How does an antibody grip a surface where acidic, basic and greasy side chains lie almost on top of one another? That was the problem posed by this site on the addiction module toxin RelE from Gammaproteobacteria, where a charge that suits one neighbor may repel the next. Every structure and every verdict on binding here came from computation, with nothing measured.

The target sequence: MKIFIVDDTETALSVPLILNAMSHELRISLFNKLNTYVEHGDIYSCKNLKVLKPKIWKYKGTIYKLRVDAGKESIRVLFAKSKEGDIVIIHVFVKTTRKTPQKEAYRAITVNNLLYKLEKKLYIS

The starting antibody Fv: VH: QVQLQQSGAELVRPGTSVKVSCKASGYTFTTYPIEWIKQRPGQGLEWIGVIRPSEGTTNYNEKFRVKATLTADKSSSTAYMQLSSLTSDDSAVYFCARGTLKYWGQGTLVTVSA VL: DIVMTQAAPSVPVTPGESVSISCRSSKSLLLPYDVNLLFWFLQRPGQSPQVLIYRASARASGVPDRFSGSGSGTAFTLRISRVEAEDVGVYYCMQLSPDPNTFGSGTRLEIK

Numbering runs sequentially along each chain. Binder residues carry the label VH or VL, and unlabeled residues belong to the target. At the start, VL CDR-L1 lay against the helix bearing Tyr106, Arg107 and Thr110, CDR-L2 met Thr9 through Ala12, and CDR-L3 joined VH around Tyr116 and Lys117. Each mutant was compared with the reference, meaning the best design up to that point.

In this binder, VL Y33R was predicted to reduce binding sharply. VL Tyr33, in CDR-L1, had rested against Ile18 and His91 and hydrogen-bonded to Glu104. The mutant gave no reliable pose, so I could only infer that a flexible cation was a poor substitute for a ring in partly nonpolar surroundings.

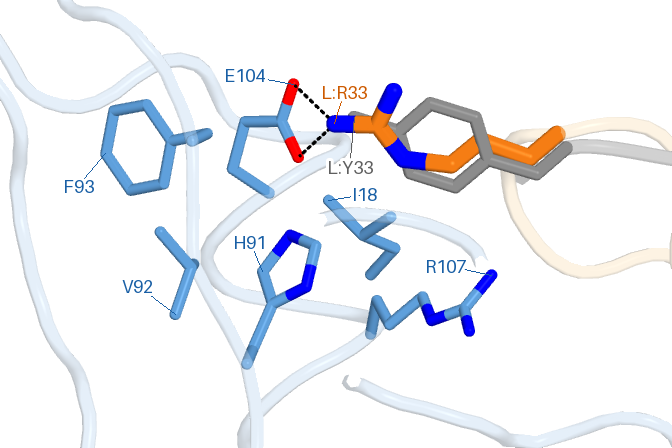
VL Y33R near the target's Ile18, His91 and Glu104, with the old side chain in gray, the new one in orange and target residues in blue. These views use one predicted model apiece and draw its polar contacts as dashes; the text goes by what most predictions agree on, which may be fewer bonds.

Judged against the reference, the VL R55T mutant's modelled hold was neither firmer nor looser. The arginine, in CDR-L2, had hydrogen-bonded to the backbone of Thr9 and Glu10 and lain along Glu10 through Ala12, whereas threonine touched only Thr11. Gains elsewhere, including a salt bridge from VH Glu35 to Lys117, may have offset the losses. The reference stood.

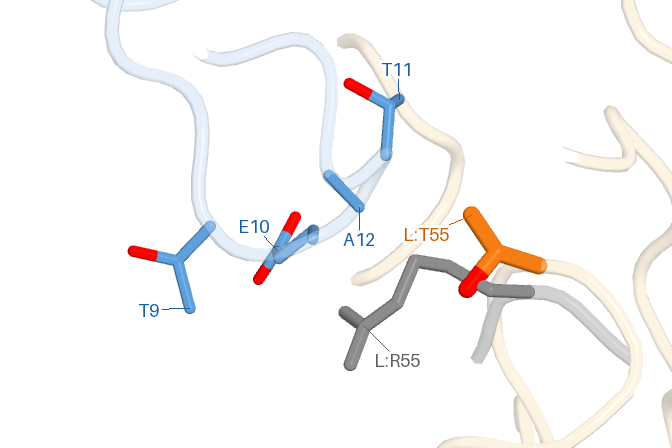
VL R55T beside the target's Thr9, Glu10, Thr11 and Ala12.

Carrying VL L31N, the binder was predicted to bind better, and this mutant became the reference. The CDR-L1 leucine had packed against Leu13, Tyr106 and Thr110, yet asparagine only grazed Leu13 and Thr110. Its neighbors moved in, VL Pro32 reaching Thr110 and VL Tyr33 reaching Leu13, though the tyrosine gave up its bond to Glu104. Perhaps the less greasy residue let the loop settle more favorably.

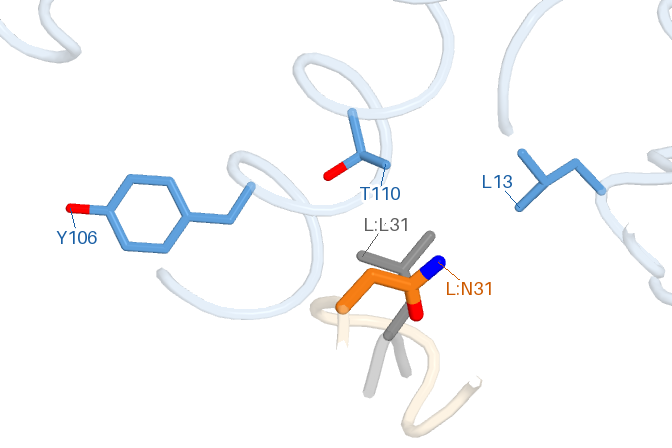
VL L31N with the target's Leu13, Tyr106 and Thr110.

VL D34P, placed in this new reference, shifted predicted binding very unfavorably. The CDR-L1 aspartate had formed a salt bridge with Lys103, while proline found no lasting partner. VL Pro32 also lost its hold on Arg107 and Thr110, suggesting that the mutation both removed a useful charge and distorted the loop.

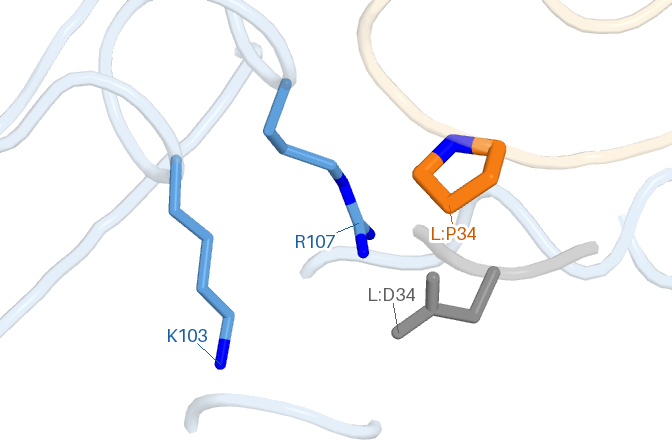
VL D34P near the target's Lys103 and Arg107.

VL N101G greatly reduced computed binding. The asparagine, in CDR-L3, had hydrogen-bonded to Lys117, and glycine had no side chain to offer. The lysine found other partners, including a salt bridge with VL Asp99, but lost the backbone bond from VL Ser97. Apparently the substitutes were not worth the original arrangement.

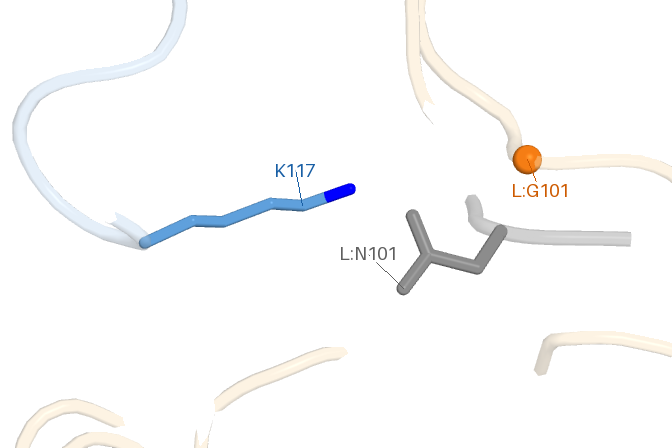
VL N101G and the target's Lys117.

With VL P98A, the predicted hold was far looser than the reference's. This CDR-L3 proline had sat against Asn113 and Leu114, its backbone hydrogen-bonded to Tyr116. The mutant could not be placed with confidence, but proline's ring plausibly supplied both a packing surface and the rigidity to aim that bond.

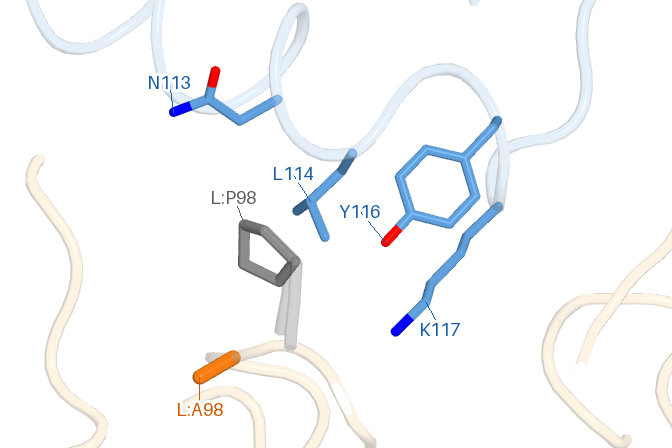
VL P98A, laid onto the earlier design's pose, with the target's Asn113, Leu114, Tyr116 and Lys117.

Carrying VL Y33D, the binder was expected to bind far worse. In the current reference, VL Tyr33 lay among Leu13, His91, Arg107 and Val111 and hydrogen-bonded to His91. No dependable pose emerged for aspartate. Even with Arg107 nearby, a short carboxylate probably could not replace the ring against leucine and valine.

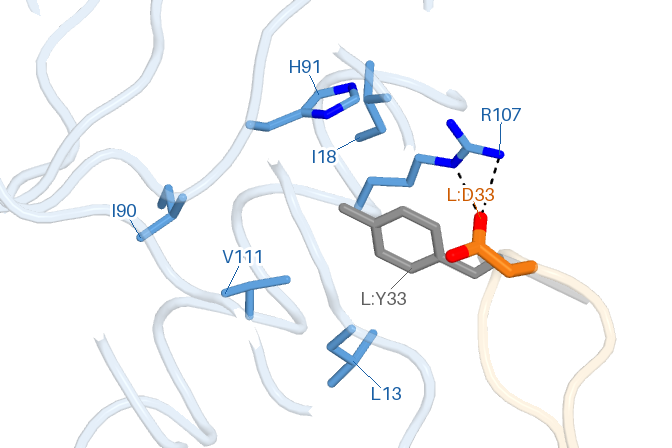
VL Y33D among the target's Leu13, His91, Arg107 and Val111.

VL L37Y moved modelled binding in the unfavorable direction. The CDR-L1 leucine had touched only Thr11; tyrosine kept that contact, hydrogen-bonded to the Thr11 backbone and reached Leu114. Meanwhile, VL Pro32 came away from Arg107 and Thr110. I suspected that the larger ring had made its own contacts at the expense of the rest of the loop.

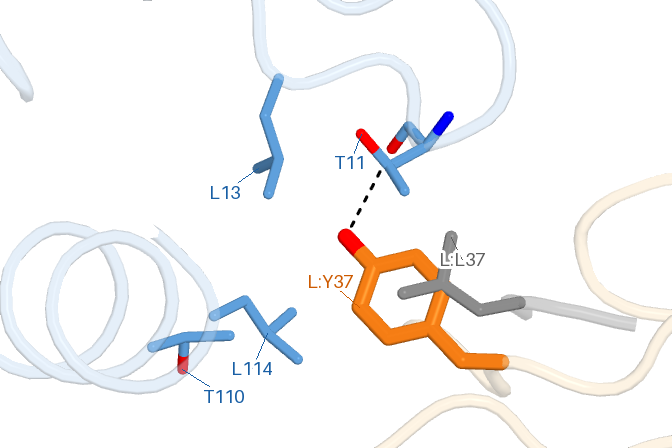
VL L37Y with the target's Thr11, Thr110 and Leu114.

VL Y33R, now on the background containing VL L31N, again cut predicted binding severely. The tyrosine's contacts with Leu13, His91, Arg107 and Val111 gave way to a complex too uncertain to interpret. Charges of both signs had now fared badly here, which pointed to a need for an uncharged ring.

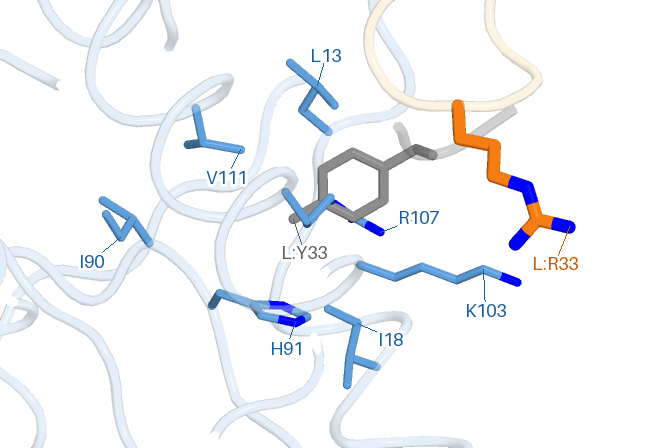
VL Y33R among the target's Leu13, His91, Arg107 and Val111.

The VL R55I mutant's computed grip was about as firm as that of the reference, which was kept. Like threonine, isoleucine gave up the backbone bonds to Thr9 and Glu10 and retained only the packing on Thr11. Those bonds therefore seemed dispensable, at least with a branched side chain in their place.

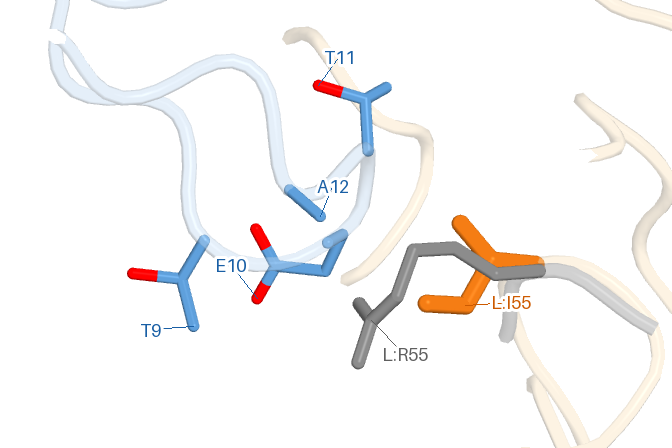
VL R55I beside the target's Thr9, Glu10, Thr11 and Ala12.

With VL R55M, the binder was predicted to bind much worse, and its pose was unresolved. Methionine could not make arginine's backbone bonds, but neither had threonine or isoleucine, so the contacts did not explain the drop. Possibly a long, flexible chain suited this spot only when it had a polar tip to anchor it.

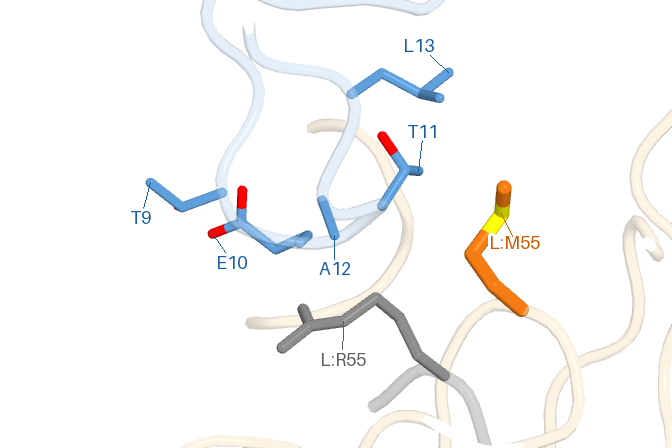
VL R55M alongside the target's Thr9 through Leu13.

Placed in the reference, VL N101Q shifted expected binding strongly for the worse. Glutamine still hydrogen-bonded to Lys117, but VL Ser97 lost its backbone bond to that lysine and VL Pro98 slipped off Leu114. The glycine mutant had lost the same VL Ser97 bond, so asparagine's exact length probably mattered for keeping CDR-L3 in register.

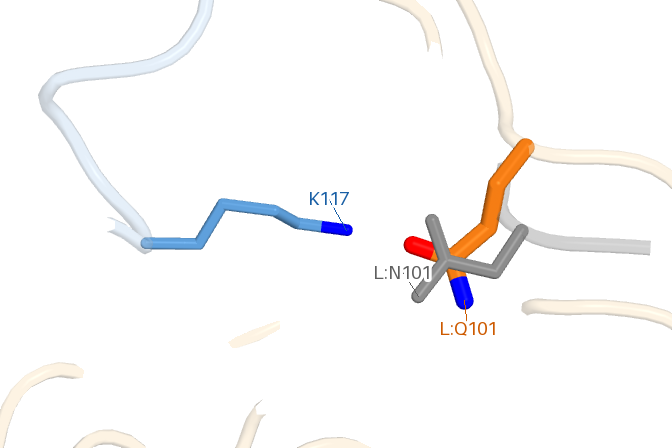
VL N101Q and the target's Lys117.

VL Y54R did not appreciably alter predicted binding and was not carried forward. The framework tyrosine had leaned on Glu10; arginine did the same and added a salt bridge. The cost of stripping water from both charges may have cancelled the attraction.

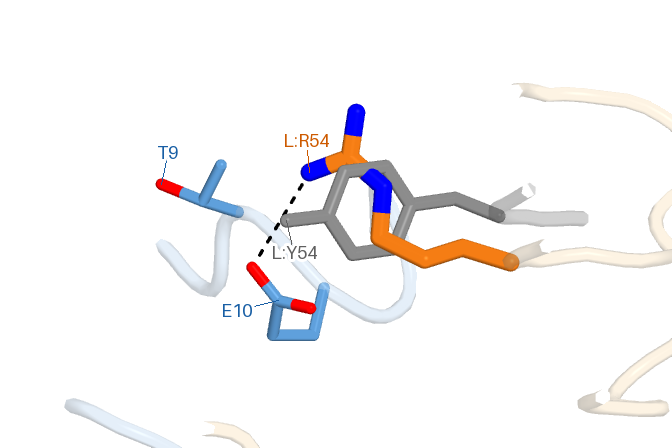
VL Y54R next to the target's Thr9 and Glu10.

Against the reference, the VL L37S mutant's modelled hold was much looser. Leucine's packing on Thr11 disappeared, and serine made no persistent contact. With tyrosine also unfavorable, this position seemed to call for a medium-sized nonpolar side chain, perhaps partly to support CDR-L1 itself.

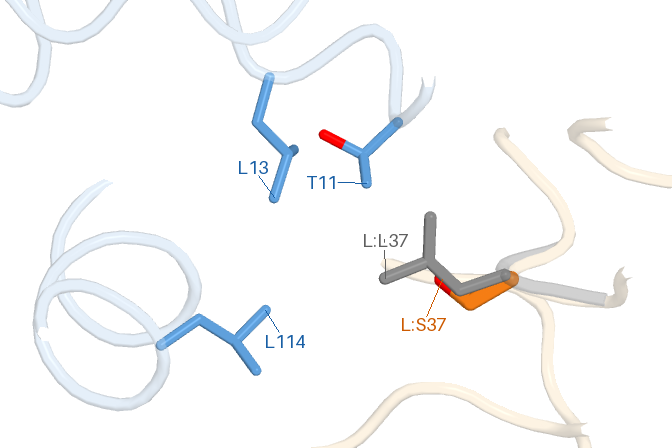
VL L37S near the target's Thr11, Leu13 and Leu114.

Carrying VL Y33F, the binder was computed to bind better, and the mutation entered the reference. Without the hydroxyl, the ring left His91, stayed on Leu13, Arg107 and Val111, and added Thr110. This fitted the arginine and aspartate results: the patch appeared to reward aromatic packing more than polar bonding.

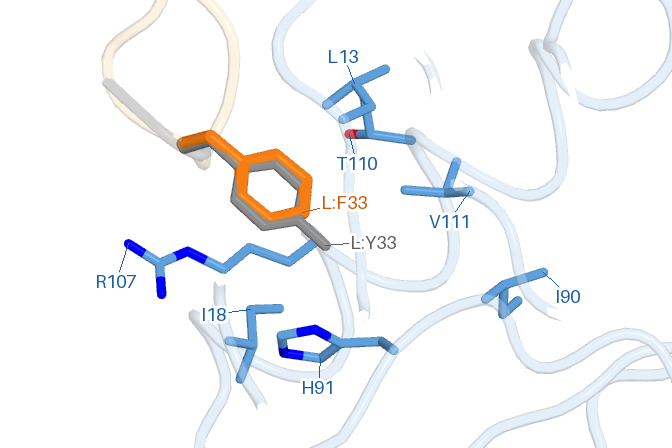
VL Y33F among the target's Leu13, His91, Arg107, Thr110 and Val111.

VH G99K shifted predicted binding favorably and was also adopted. The CDR-H3 glycine had made no steady contribution to the contacts. Lysine formed salt bridges with Asp8 and Glu10 and packed along Lys117 and Leu118, while VH Asn59 gained a hydrogen bond to Tyr116. It probably suited the site by filling unused space with its hydrocarbon stem and delivering its charge to clustered acids.

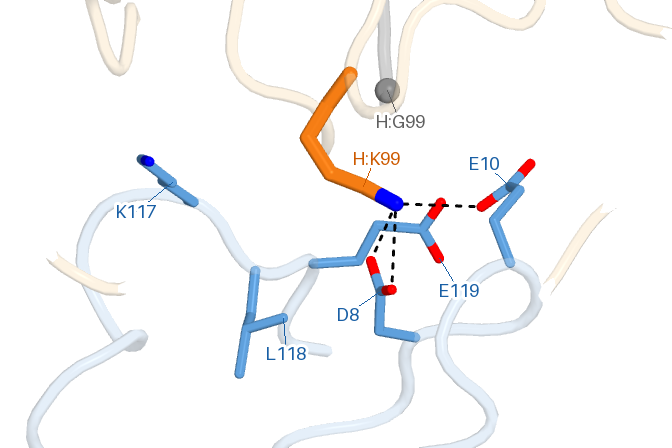
VH G99K with the target's Asp8, Glu10, Lys117 and Leu118.

In that binder, VH T100K left computed binding essentially unchanged and was not kept. The CDR-H3 threonine had rested on Glu10. Lysine preserved this, formed salt bridges with Asp8 and Glu119, and hydrogen-bonded to the Lys117 backbone. However, VH Lys99 lost its contacts with Asp8 and Lys117, so the adjacent lysines seemed to compete for partners.

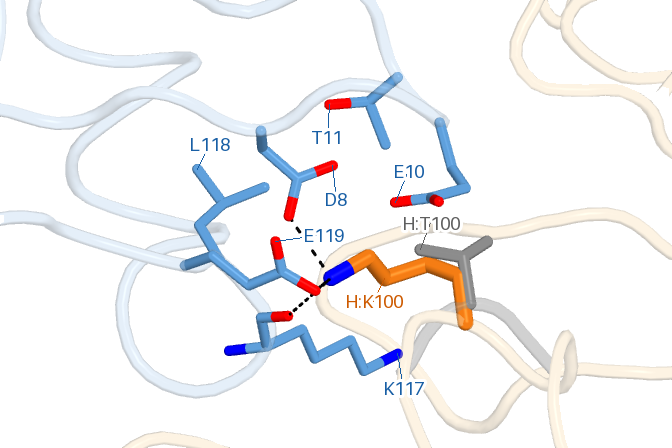
VH T100K with the target's Asp8, Glu10, Lys117 and Glu119.

The best design overall thus carried VL L31N + VL Y33F + VH G99K. Its interface was modelled with confidence, and it was predicted to bind far better than the starting antibody.

Its sequence: VH: QVQLQQSGAELVRPGTSVKVSCKASGYTFTTYPIEWIKQRPGQGLEWIGVIRPSEGTTNYNEKFRVKATLTADKSSSTAYMQLSSLTSDDSAVYFCARKTLKYWGQGTLVTVSA VL: DIVMTQAAPSVPVTPGESVSISCRSSKSLLNPFDVNLLFWFLQRPGQSPQVLIYRASARASGVPDRFSGSGSGTAFTLRISRVEAEDVGVYYCMQLSPDPNTFGSGTRLEIK

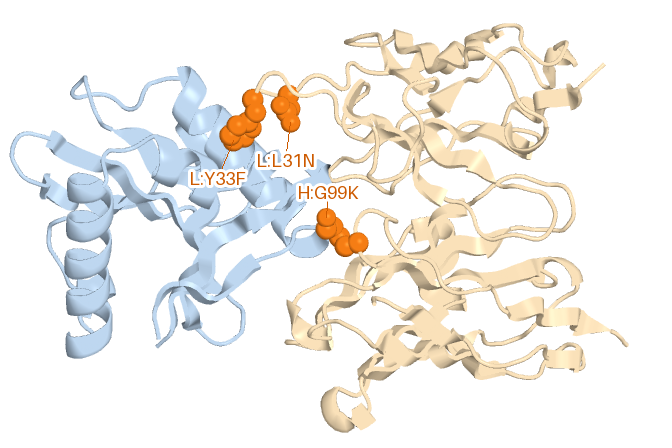
The whole final complex, with the target in pale blue, the binder in pale orange and the side chains that differ from the start as orange spheres.

So what did this target want? In CDR-L1, the predictions favored an aromatic ring at VL 33, preferably phenylalanine, against Leu13, Arg107, Thr110 and Val111. Around it they preferred asparagine over leucine at VL 31, aspartate over proline at VL 34, and leucine at VL 37 against Thr11. In CDR-L3, they favored proline at VL 98 on Asn113 and Leu114, and asparagine at VL 101 to hold Lys117. The acidic pair Asp8 and Glu10 was best served by a lysine at VH 99, while arginine at VL 54 or a further lysine at VH 100 brought no predicted gain. VL 55 accepted arginine, threonine or isoleucine.

The predictions argued against charge at VL 33, a much smaller or larger residue at VL 37, methionine at VL 55, and shortening or lengthening VL 101. More generally, they disfavored mutations that won a local contact while loosening the neighboring grip on Arg107 or Lys117.